The surface this binder covers lies near the C-terminus of the phospholipase ABHD3: the exposed edge of a β-sheet, the loops at either end of it, and the helices on each side. The binder is a 78-residue miniprotein. Its structures with the target are computed, and every outcome below is a prediction drawn from them, with nothing measured.

Target: MFRECIKTADGGQILLDWFDNDHSKSYMDASTRPTILLLPGLTGTSKESYILHMIHLSEELGYRCVVFNNRGMAGENLLTPRTYCCANTEDLETVINHIHSLYPSAPFLAAGVSMGGMLLLNYLGKMGQKTPLKAAATFSVGWNIFACSESLEKPLNWLLFNYYLTTCLQSSVNKHRHMFVKQIDMDHVMKAKSIREFDKRFTSVMFGYRTIDDCYTDASPNHRLKSVGIPVLCLNSVDDVFSPSHAIPIETAKQNPNVALVLTSHGGHIGFLEGIWPRQSTYMDRVFKQFVQAMVEHGHELSTM

Starting binder: SLEEFLLELFFEALREQEDDGDGGPEVVEEVDDDDNSLVITFTFPDDDDDDPDYMIVIFNKKKFKKFFFLLSLLFFDN

Computed backbone of the complex, before any changes:
């Protein structure tokens, strides 16, 4: 593993974790070795078990991996008073262009899990065909953030998931509290008891939204799926309380030729599959491996069909 | 036709991959002529019987060759 620091146009920094696979026998030329960009979920890093599984599978295939760490998530100081949200794709665009400039002849794919998938879909929808990515996969995407929030605000889901994740978000920004106190009431942020309250008090203010509703409208990937211009496979489970099944954009997936949507009856949210639903964890790994391999080895045939 | 031949190869590969259990999933195919979509439902045998596991694959029929080729590779045993 090698960690790279990238400076952003606003003077911030993003950390990338590289797994170059220099011992690859299938792709010994580093300039043409396929590159897989991995986007973790909320507060996730290269240390998440599902990310480690994807790294291992990519190494077995002979590929290079790069893990995207959202600002401040890899243990670094924030250089500017700016964090991340899945509606703002500027950091991801910077990273994708950077990786492509380093290896312009290598097939380039991305996979995003949960919030990482939401960020990836928002990026793909904004870019259409203009992305250097050849294909992408997403897992456990929250398609309509209003519906996601409503589901997580039900009493049991709030107790089990929403409040805990809210404390994680609060902890991640409180580490850099001194950066935000001039523009954000951080005491009010620390009193949030749901992700929606946190986003209203912190995220929407940080990124200049007039209301939380404007923020959530801009961040919801369901509206952007119609504009995706490269092959994307989206895997969701129907029982995922983070992504209610009624909000999954089935009709849009039917109409965009670039989209394949795979729905399973069970599996929950990826972040809770680590030891509860091993069937979907195994299934996600298989889908990831087979999809990226198919697109690397046969993706050019799809464009000539 | 070639599409029909490739579709049969895909279903045979999928059945073979899942056949270690109860002889593979039940497969139902729905075609929507209005939006050129294909919906394929795989229902897997379940010991509890009343709420079987399923998988639904949804894609646009205009790209049938493109996504059929992809789907066959997704479930095909290496």
């Amino acid at each position: 593993m090698f960690r790279e620091c990238i400076k952003t146009a606003d003077g911030g920094q993003i950390l990338l974790d590289w797994f170059d696979n220099d011992h690859s026998k299938s792709y010994m030329d580093a300039s043409t070795r396929p590159t897989i960009l991995l986007l973790p979920g909320l507060t996730g890093t290269s240390k998440e078990s599902y990310i480690l599984h994807m790294i291992h599978l990519s190494e077995e295939l002979g590929y290079r991996c790069v893990v995207f760490n959202n600002r401040g998530m890899a243990g670094e100081n924030l250089l500017t008073p700016r964090t991340y949200c899945c509606a703002n794709t500027e950091d991801l665009e910077t990273v994708i262009n950077h990786i492509h400039s380093l290896y312009p002849s290598a097939p380039f794919l991305a996979a995003g899990v949960s919030m990482g998938g939401m960020l990836l879909l928002n990026y793909l929808g904004k870019m259409g065909q203009k992305t250097p990515l050849k294909a992408a996969a997403t897992f456990s995407v929250g398609w309509n953030i209003f519906a996601c929030s409503e589901s997580l605000e039900k009493p049991l889901n709030w107790l089990l998931f929403n409040y805990y994740l809210t404390t994680c978000l609060q902890s991640s920004v409180n580490k850099h509290r001194h950066m935000f106190v001039k523009q954000i009431d951080m005491d009010h942020v620390m009193k949030a008891k749901s992700i929606r309250e946190f986003d209203k008090r912190f995220t929407s203010v940080m990124f200049g939204y007039r209301t939380i509703d404007d923020c959530y409208t801009d961040a919801s990937p369901n509206h952007r799926l119609k504009s995706v211009g490269i092959p994307v496979l989206c895997l969701n489970s129907v029982d995922d309380v983070f992504s209610p099944s009624h909000a999954i954009p089935i009709e849009t997936a039917k109409q965009n030729p670039n989209v394949a949507l795979v729905l399973t009856s069970h599996g929950g949210h990826i972040g809770f599959l680590e030891g509860i639903w091993p069937r979907q964890s195994t299934y996600m790994d298989r889908v990831f491996k087979q999809f990226v391999q198919a697109m690397v080895e046969h993706g050019h045939e799809l464009s000539t069909m | 036709s070639l599409e029909e031949f490739l579709l049969e190869l895909f279903f045979e590969a999928l059945r073979e991959q899942e056949d270690d259990g109860d002889g593979g999933p039940e497969v139902v195919e729905e075609v929507d002529d209005d939006d050129n979509s294909l919906v394929i439902t795989f229902t897997f045998p379940d010991d509890d019987d009343d709420d079987p596991d399923y998988m639904i694959v949804i894609f646009n029929k205009k790209k049938f060759k493109k996504f059929f080729f992809l789907l066959s590779l997704l479930f095909f045993d290496n």

Residues numbered above 200 belong to the target, and the rest to the binder. At the start, the binder's third strand extends the target's sheet, with Y54, I56 and I58 making backbone hydrogen bonds to S265, L263 and L261. Its second helix lies along the target's last helix. Each trial is compared with the baseline, the best design up to that point.

Trial 1. What does F10L do in the binder's first helix?

Result: The ranking is essentially unchanged. Neither phenylalanine nor the smaller leucine keeps in contact with the target, so the interface has little to gain or lose. The baseline stays.

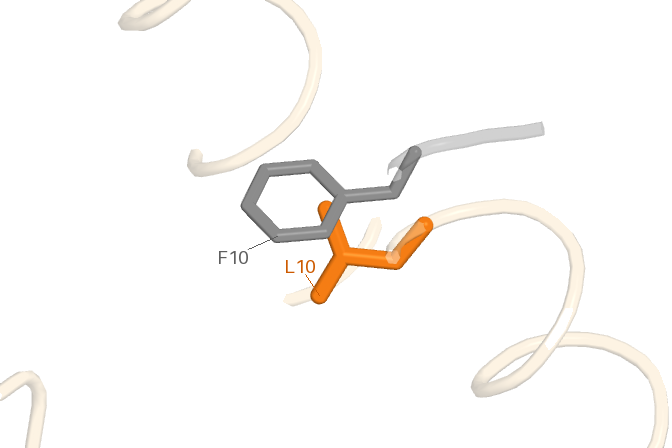
F10L, with the old side chain gray and the new one orange; target residues, blue in these close-ups, are too distant to appear here. Each close-up shows one of several predicted models, with close polar atoms joined by dashes; the text counts only contacts that most of the models share.

Trial 2. How does D51L/I58L/L74V fare, spread across a loop, the third strand and the second helix?

Result: It ranks lower and is dropped. In the baseline, D51 grazes H266, I58 nestles against I250, K254 and L261, and L74 touches V287. The variant cannot be placed reliably on the target. Losing isoleucine's strand-friendly β-branching may matter, but no edit is isolated.

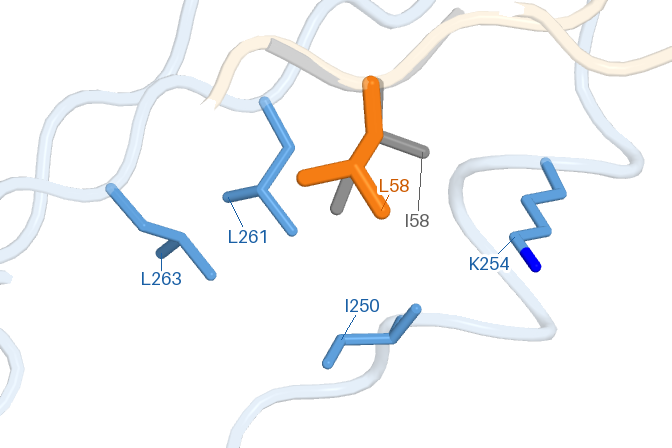
I58L beside target residues I250, K254, L261 and L263.

Trial 3. What about I58R/N78L, in the third strand and at the C-terminus?

Result: A large predicted loss, so both edits are discarded. The modelled binding position becomes uncertain. N78 had no lasting contact, which makes I58R the likelier cause: it brings a positive charge to a largely hydrophobic spot next to the target's K254.

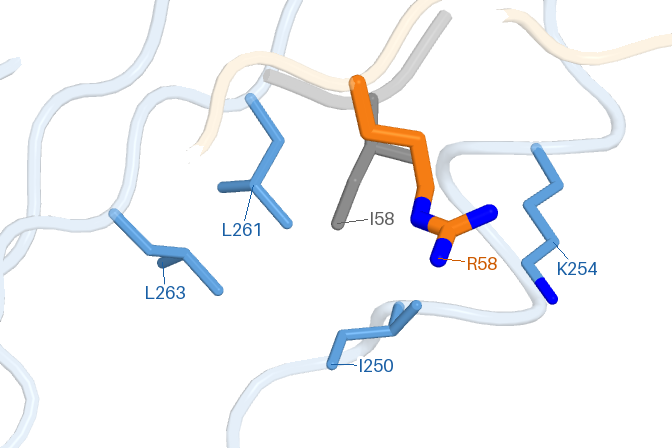
I58R with the target's I250, K254, L261 and L263.

Trial 4. Where does S37W/F59A/N60E, all in the binder's strands, land?

Result: Below the baseline, which stands. S37 had rested against K254, F59 against A260, and N60 had hydrogen-bonded to the K254 backbone. With bulk added, a ring removed and an amide swapped for an acid, no dependable arrangement emerges, and any of these could be responsible.

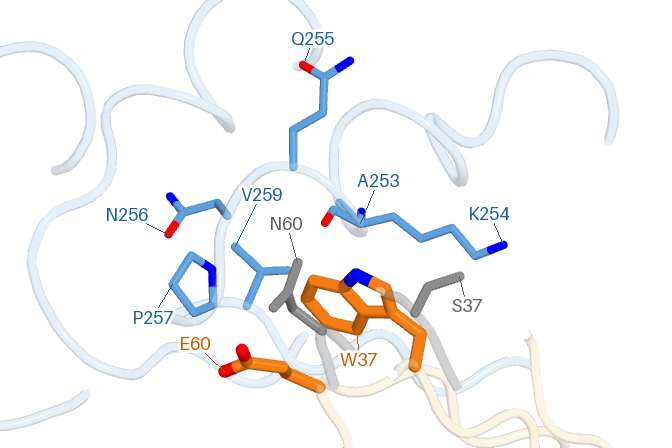
N60E and S37W near the target stretch A253 to P257, plus V259.

Trial 5. What happens with D35G/L74I, in a loop and the second helix?

Result: The design ranks about level. Glycine removes an acid from beside the target's E251, but the binder's D32 moves in, facing the same like charge while forming a salt bridge with K254. I74 only brushes Q290, where leucine touched V287. Neither edit is kept.

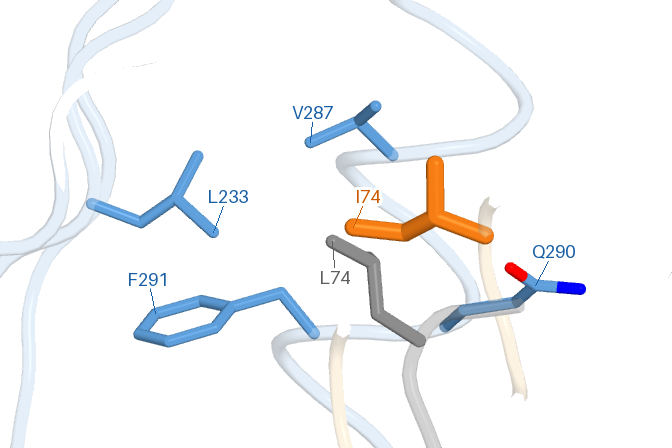
L74I among target residues L233, V287, Q290 and F291.

Trial 6. How does S37D/K63L compare, in the second strand and the loop after the third?

Result: Predicted binding is weaker, and the baseline holds. S37 and K63 had leaned on K254 and P257, respectively. An aspartate near K254 might look attractive, but the modelled complex is too uncertain to show a salt bridge or say which edit hurts.

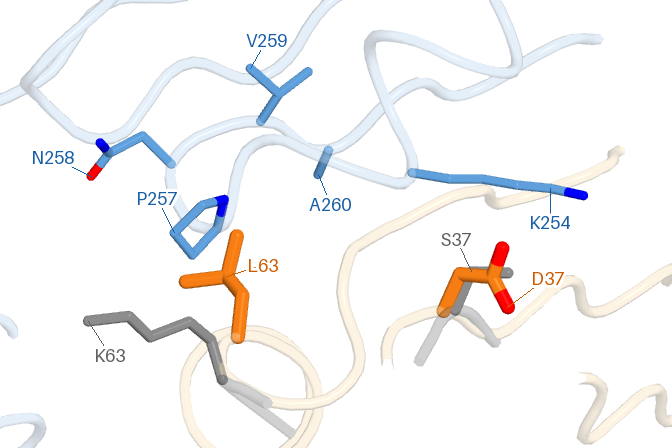
K63L and S37D with the target's K254 and P257 to A260.

Trial 7. What comes of N60E/F67Y, in the third strand and second helix?

Result: This pair ranks lower and is set aside. F67 had covered P257 through A260, and the variant has no trustworthy placement. As in trial 4, glutamate replaces N60, and it cannot donate the side-chain hydrogen bond that asparagine can offer a backbone carbonyl.

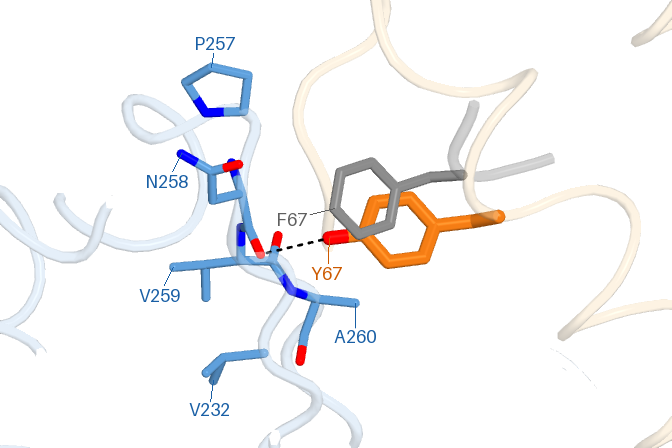
F67Y next to target residues V232 and P257 to A260.

Trial 8. And F59I/F67Y/F69V, in the same strand and helix?

Result: No real change, so the baseline remains. I59 still touches A260, while V69 keeps H298 but loses L302. Y67 hydrogen-bonds to the backbone of N258 and V259. Since tyrosine is tolerated here, N60E looks the more probable source of trial 7's loss.

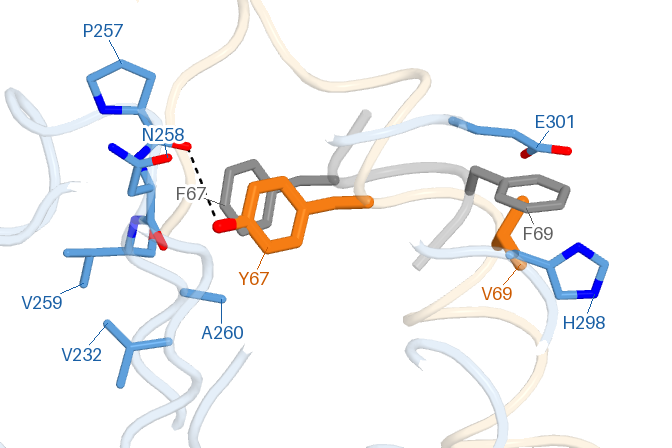
F67Y and F69V with the target's V232, P257 to A260, H298 and E301.

Trial 9. What does L73F do in the second helix?

Result: It roughly ties the baseline and is not adopted. Leucine touched A294, whereas the larger ring finds no stable partner. The binder shifts, and its K63 gains a hydrogen bond to N258, perhaps offsetting the lost contact.

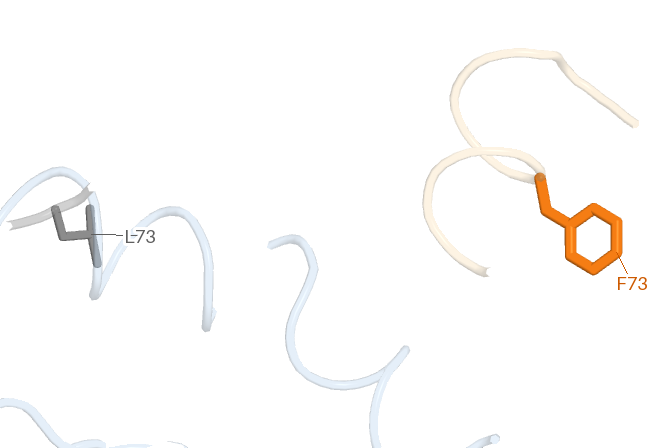
L73F, with the old binder laid onto the new pose and no target residue near enough to draw.

Trial 10. How about K66M, early in the second helix?

Result: A predicted gain. Lysine touched only L302, while methionine also reaches P231, M295 and S303. A flexible, uncharged side chain plausibly suits this mostly nonpolar patch better. Nearby, the binder's K62 and K65 settle against P257 and L302. K66M joins the baseline.

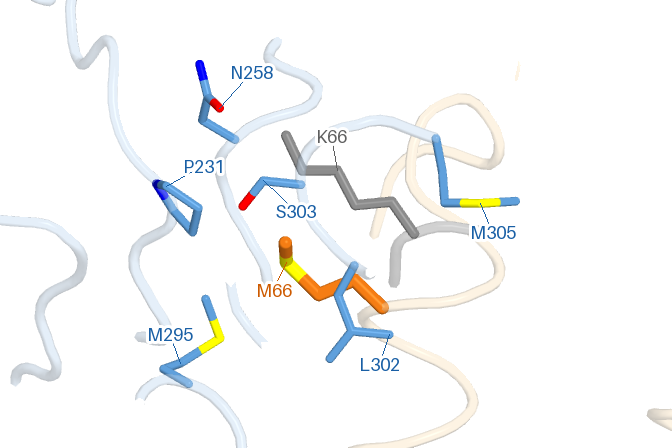
K66M amid target residues P231, N258, M295, L302, S303 and M305.

Trial 11. What follows from F67W/L73R/L74I, all in the second helix?

Result: The design ranks higher, and all three edits carry forward. W67 retains V259 and A260, extends to P231, V232, L233 and F291, and hydrogen-bonds to the P257 backbone. The broad indole appears to fill the space between the target's sheet and helix.

R73 hydrogen-bonds to Q290 and Q293, which leucine's side chain cannot do, and I74 adds Y283 to its V287 contact. The gain comes despite losing the D51–H266 hydrogen bond and the D77–R286 salt bridge, and it cannot be assigned to one edit.

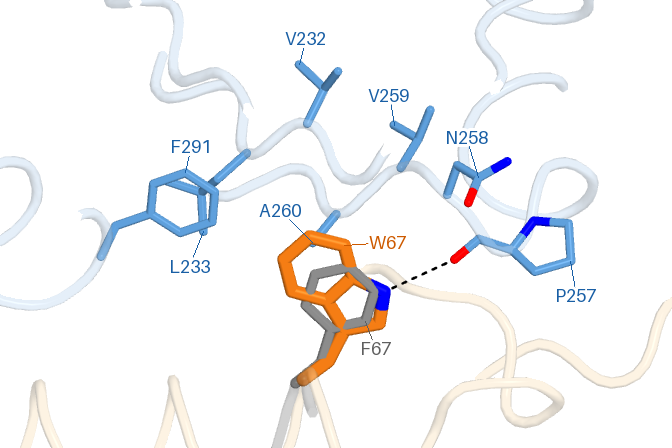
F67W with the target's V232, L233, P257 to A260 and F291.

Trial 12. What is the effect of D77S, in the binder's tail?

Result: Predicted binding holds steady. Both residues hydrogen-bond to R286 through their backbone, which probably explains why the side chain matters little. The baseline keeps D77.

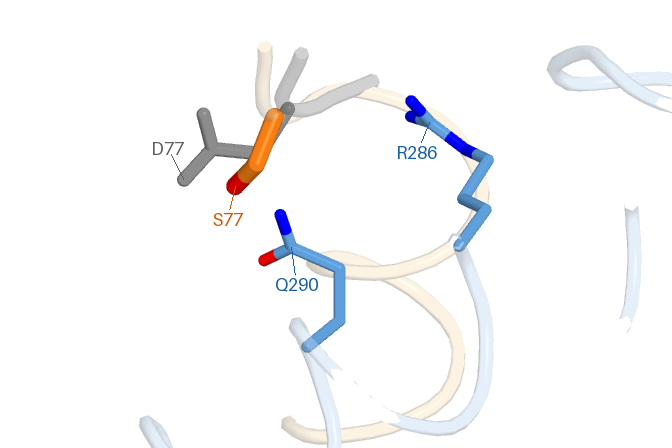
D77S beside target residues R286 and Q290.

Trial 13. How does D51N fare, in the loop before the third strand?

Result: It ranks much the same and is left out. Aspartate only skims H266, and neutral asparagine has no persistent contact, so little seems to be at stake.

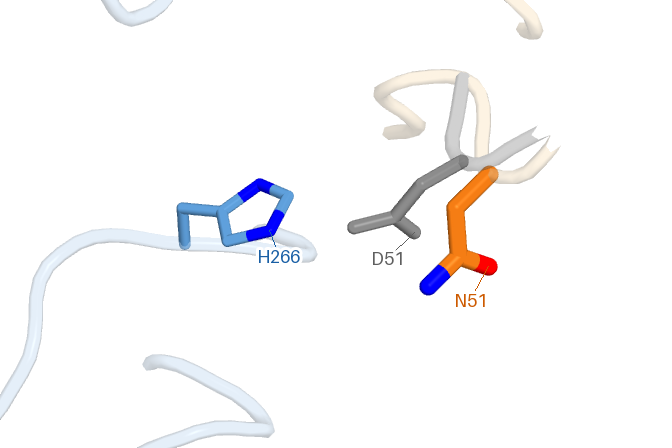
D51N near the target's H266.

Trial 14. What about N60F/I74L, in the third strand and second helix?

Result: The design ranks far lower and is rejected. F60 still touches P257 but cannot make asparagine's hydrogen bond to the K254 backbone. The binder's K62 and K63 also lose their P257 contact and N258 hydrogen bond, respectively. L74 keeps V287 but gives up Y283 and the backbone bond to R286. Leucine and isoleucine were comparable in trial 5, so suspicion falls on N60F, though neither comparison isolates an edit.

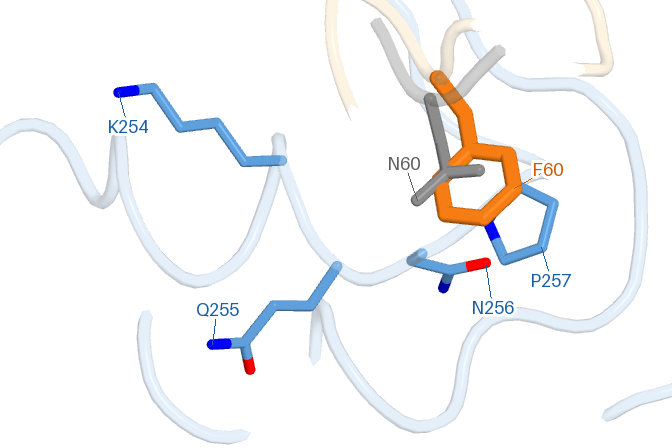
N60F against the target stretch K254 to P257.

Trial 15. Where does L2H/L70M, one edit in each helix, land?

Result: Predicted binding is stronger, and this becomes the baseline. M70 preserves leucine's contacts with L233 and F291 and adds Q290, perhaps through its longer reach. Position 2 stays clear of the target either way. That points toward L70M, but the two are not tested separately.

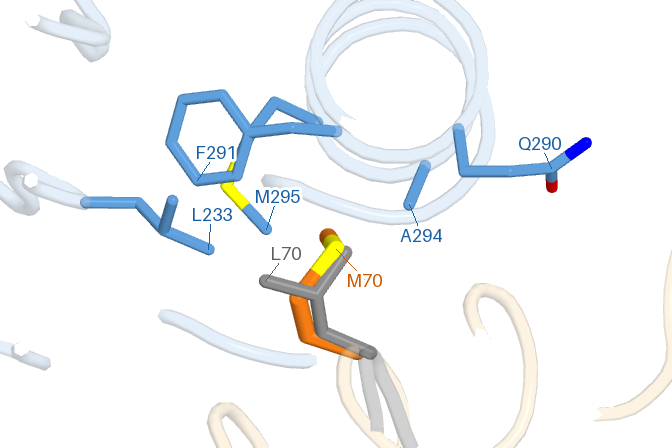
L70M among target residues L233, Q290, F291, A294 and M295.

Trial 16. What does Q17Y do in the first helix?

Result: A predicted loss, so Q17 stays. Neither side chain engages the target. The binder's N78 loses a backbone hydrogen bond to K289, but the contacts do not explain why.

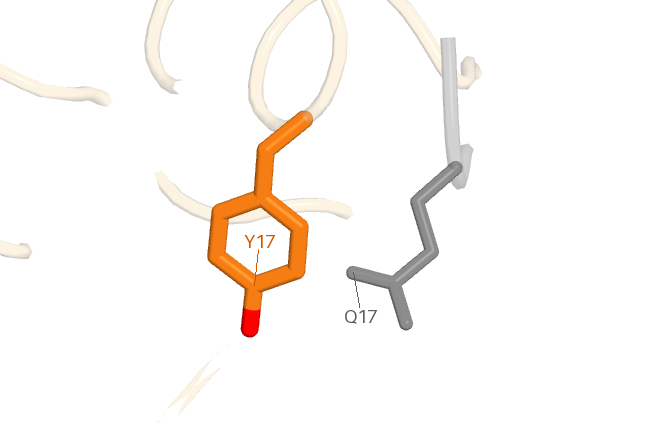
Q17Y, with the old binder laid onto the new pose and no target residue within drawing range.

The best design overall comes from trial 15 and carries L2H/K66M/F67W/L70M/L73R/L74I. It ranks far higher than the start, and its interface is modelled with confidence.

Final binder: SHEEFLLELFFEALREQEDDGDGGPEVVEEVDDDDNSLVITFTFPDDDDDDPDYMIVIFNKKKFKMWFFMLSRIFFDN

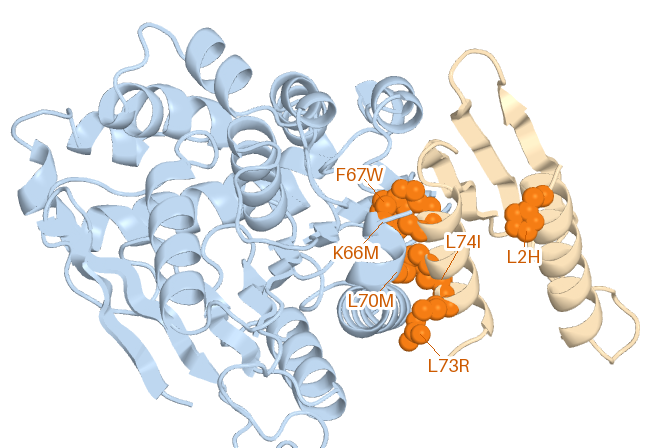
The final complex, with the target pale blue, the binder pale orange and side chains that differ from the start as orange spheres.

The predictions favor a binder that pairs a strand, here Y54 through I58, with the target's sheet edge. They favor keeping hydrophobic I58 against I250 and L261, and N60 as a hydrogen-bond donor to the K254 backbone. Every design replacing either ranks lower, though always alongside other edits. Charge at 58 and an acid or aromatic ring at 60 look best avoided, and both substitutions at S37 also come in lower-ranking designs.

On the second helix, the predictions favor methionine at 66 against P231, M295 and L302, the only gain isolated to one edit. The best combination adds a large aromatic at 67 and a flexible hydrophobe at 70, both reaching L233 and F291, a long hydrogen-bond donor at 73 for Q290 and Q293, and a branched hydrophobe at 74 for V287. The small changes at 10, 51 and 77 make little difference, but Q17Y cautions that even a position away from the interface can weaken predicted binding.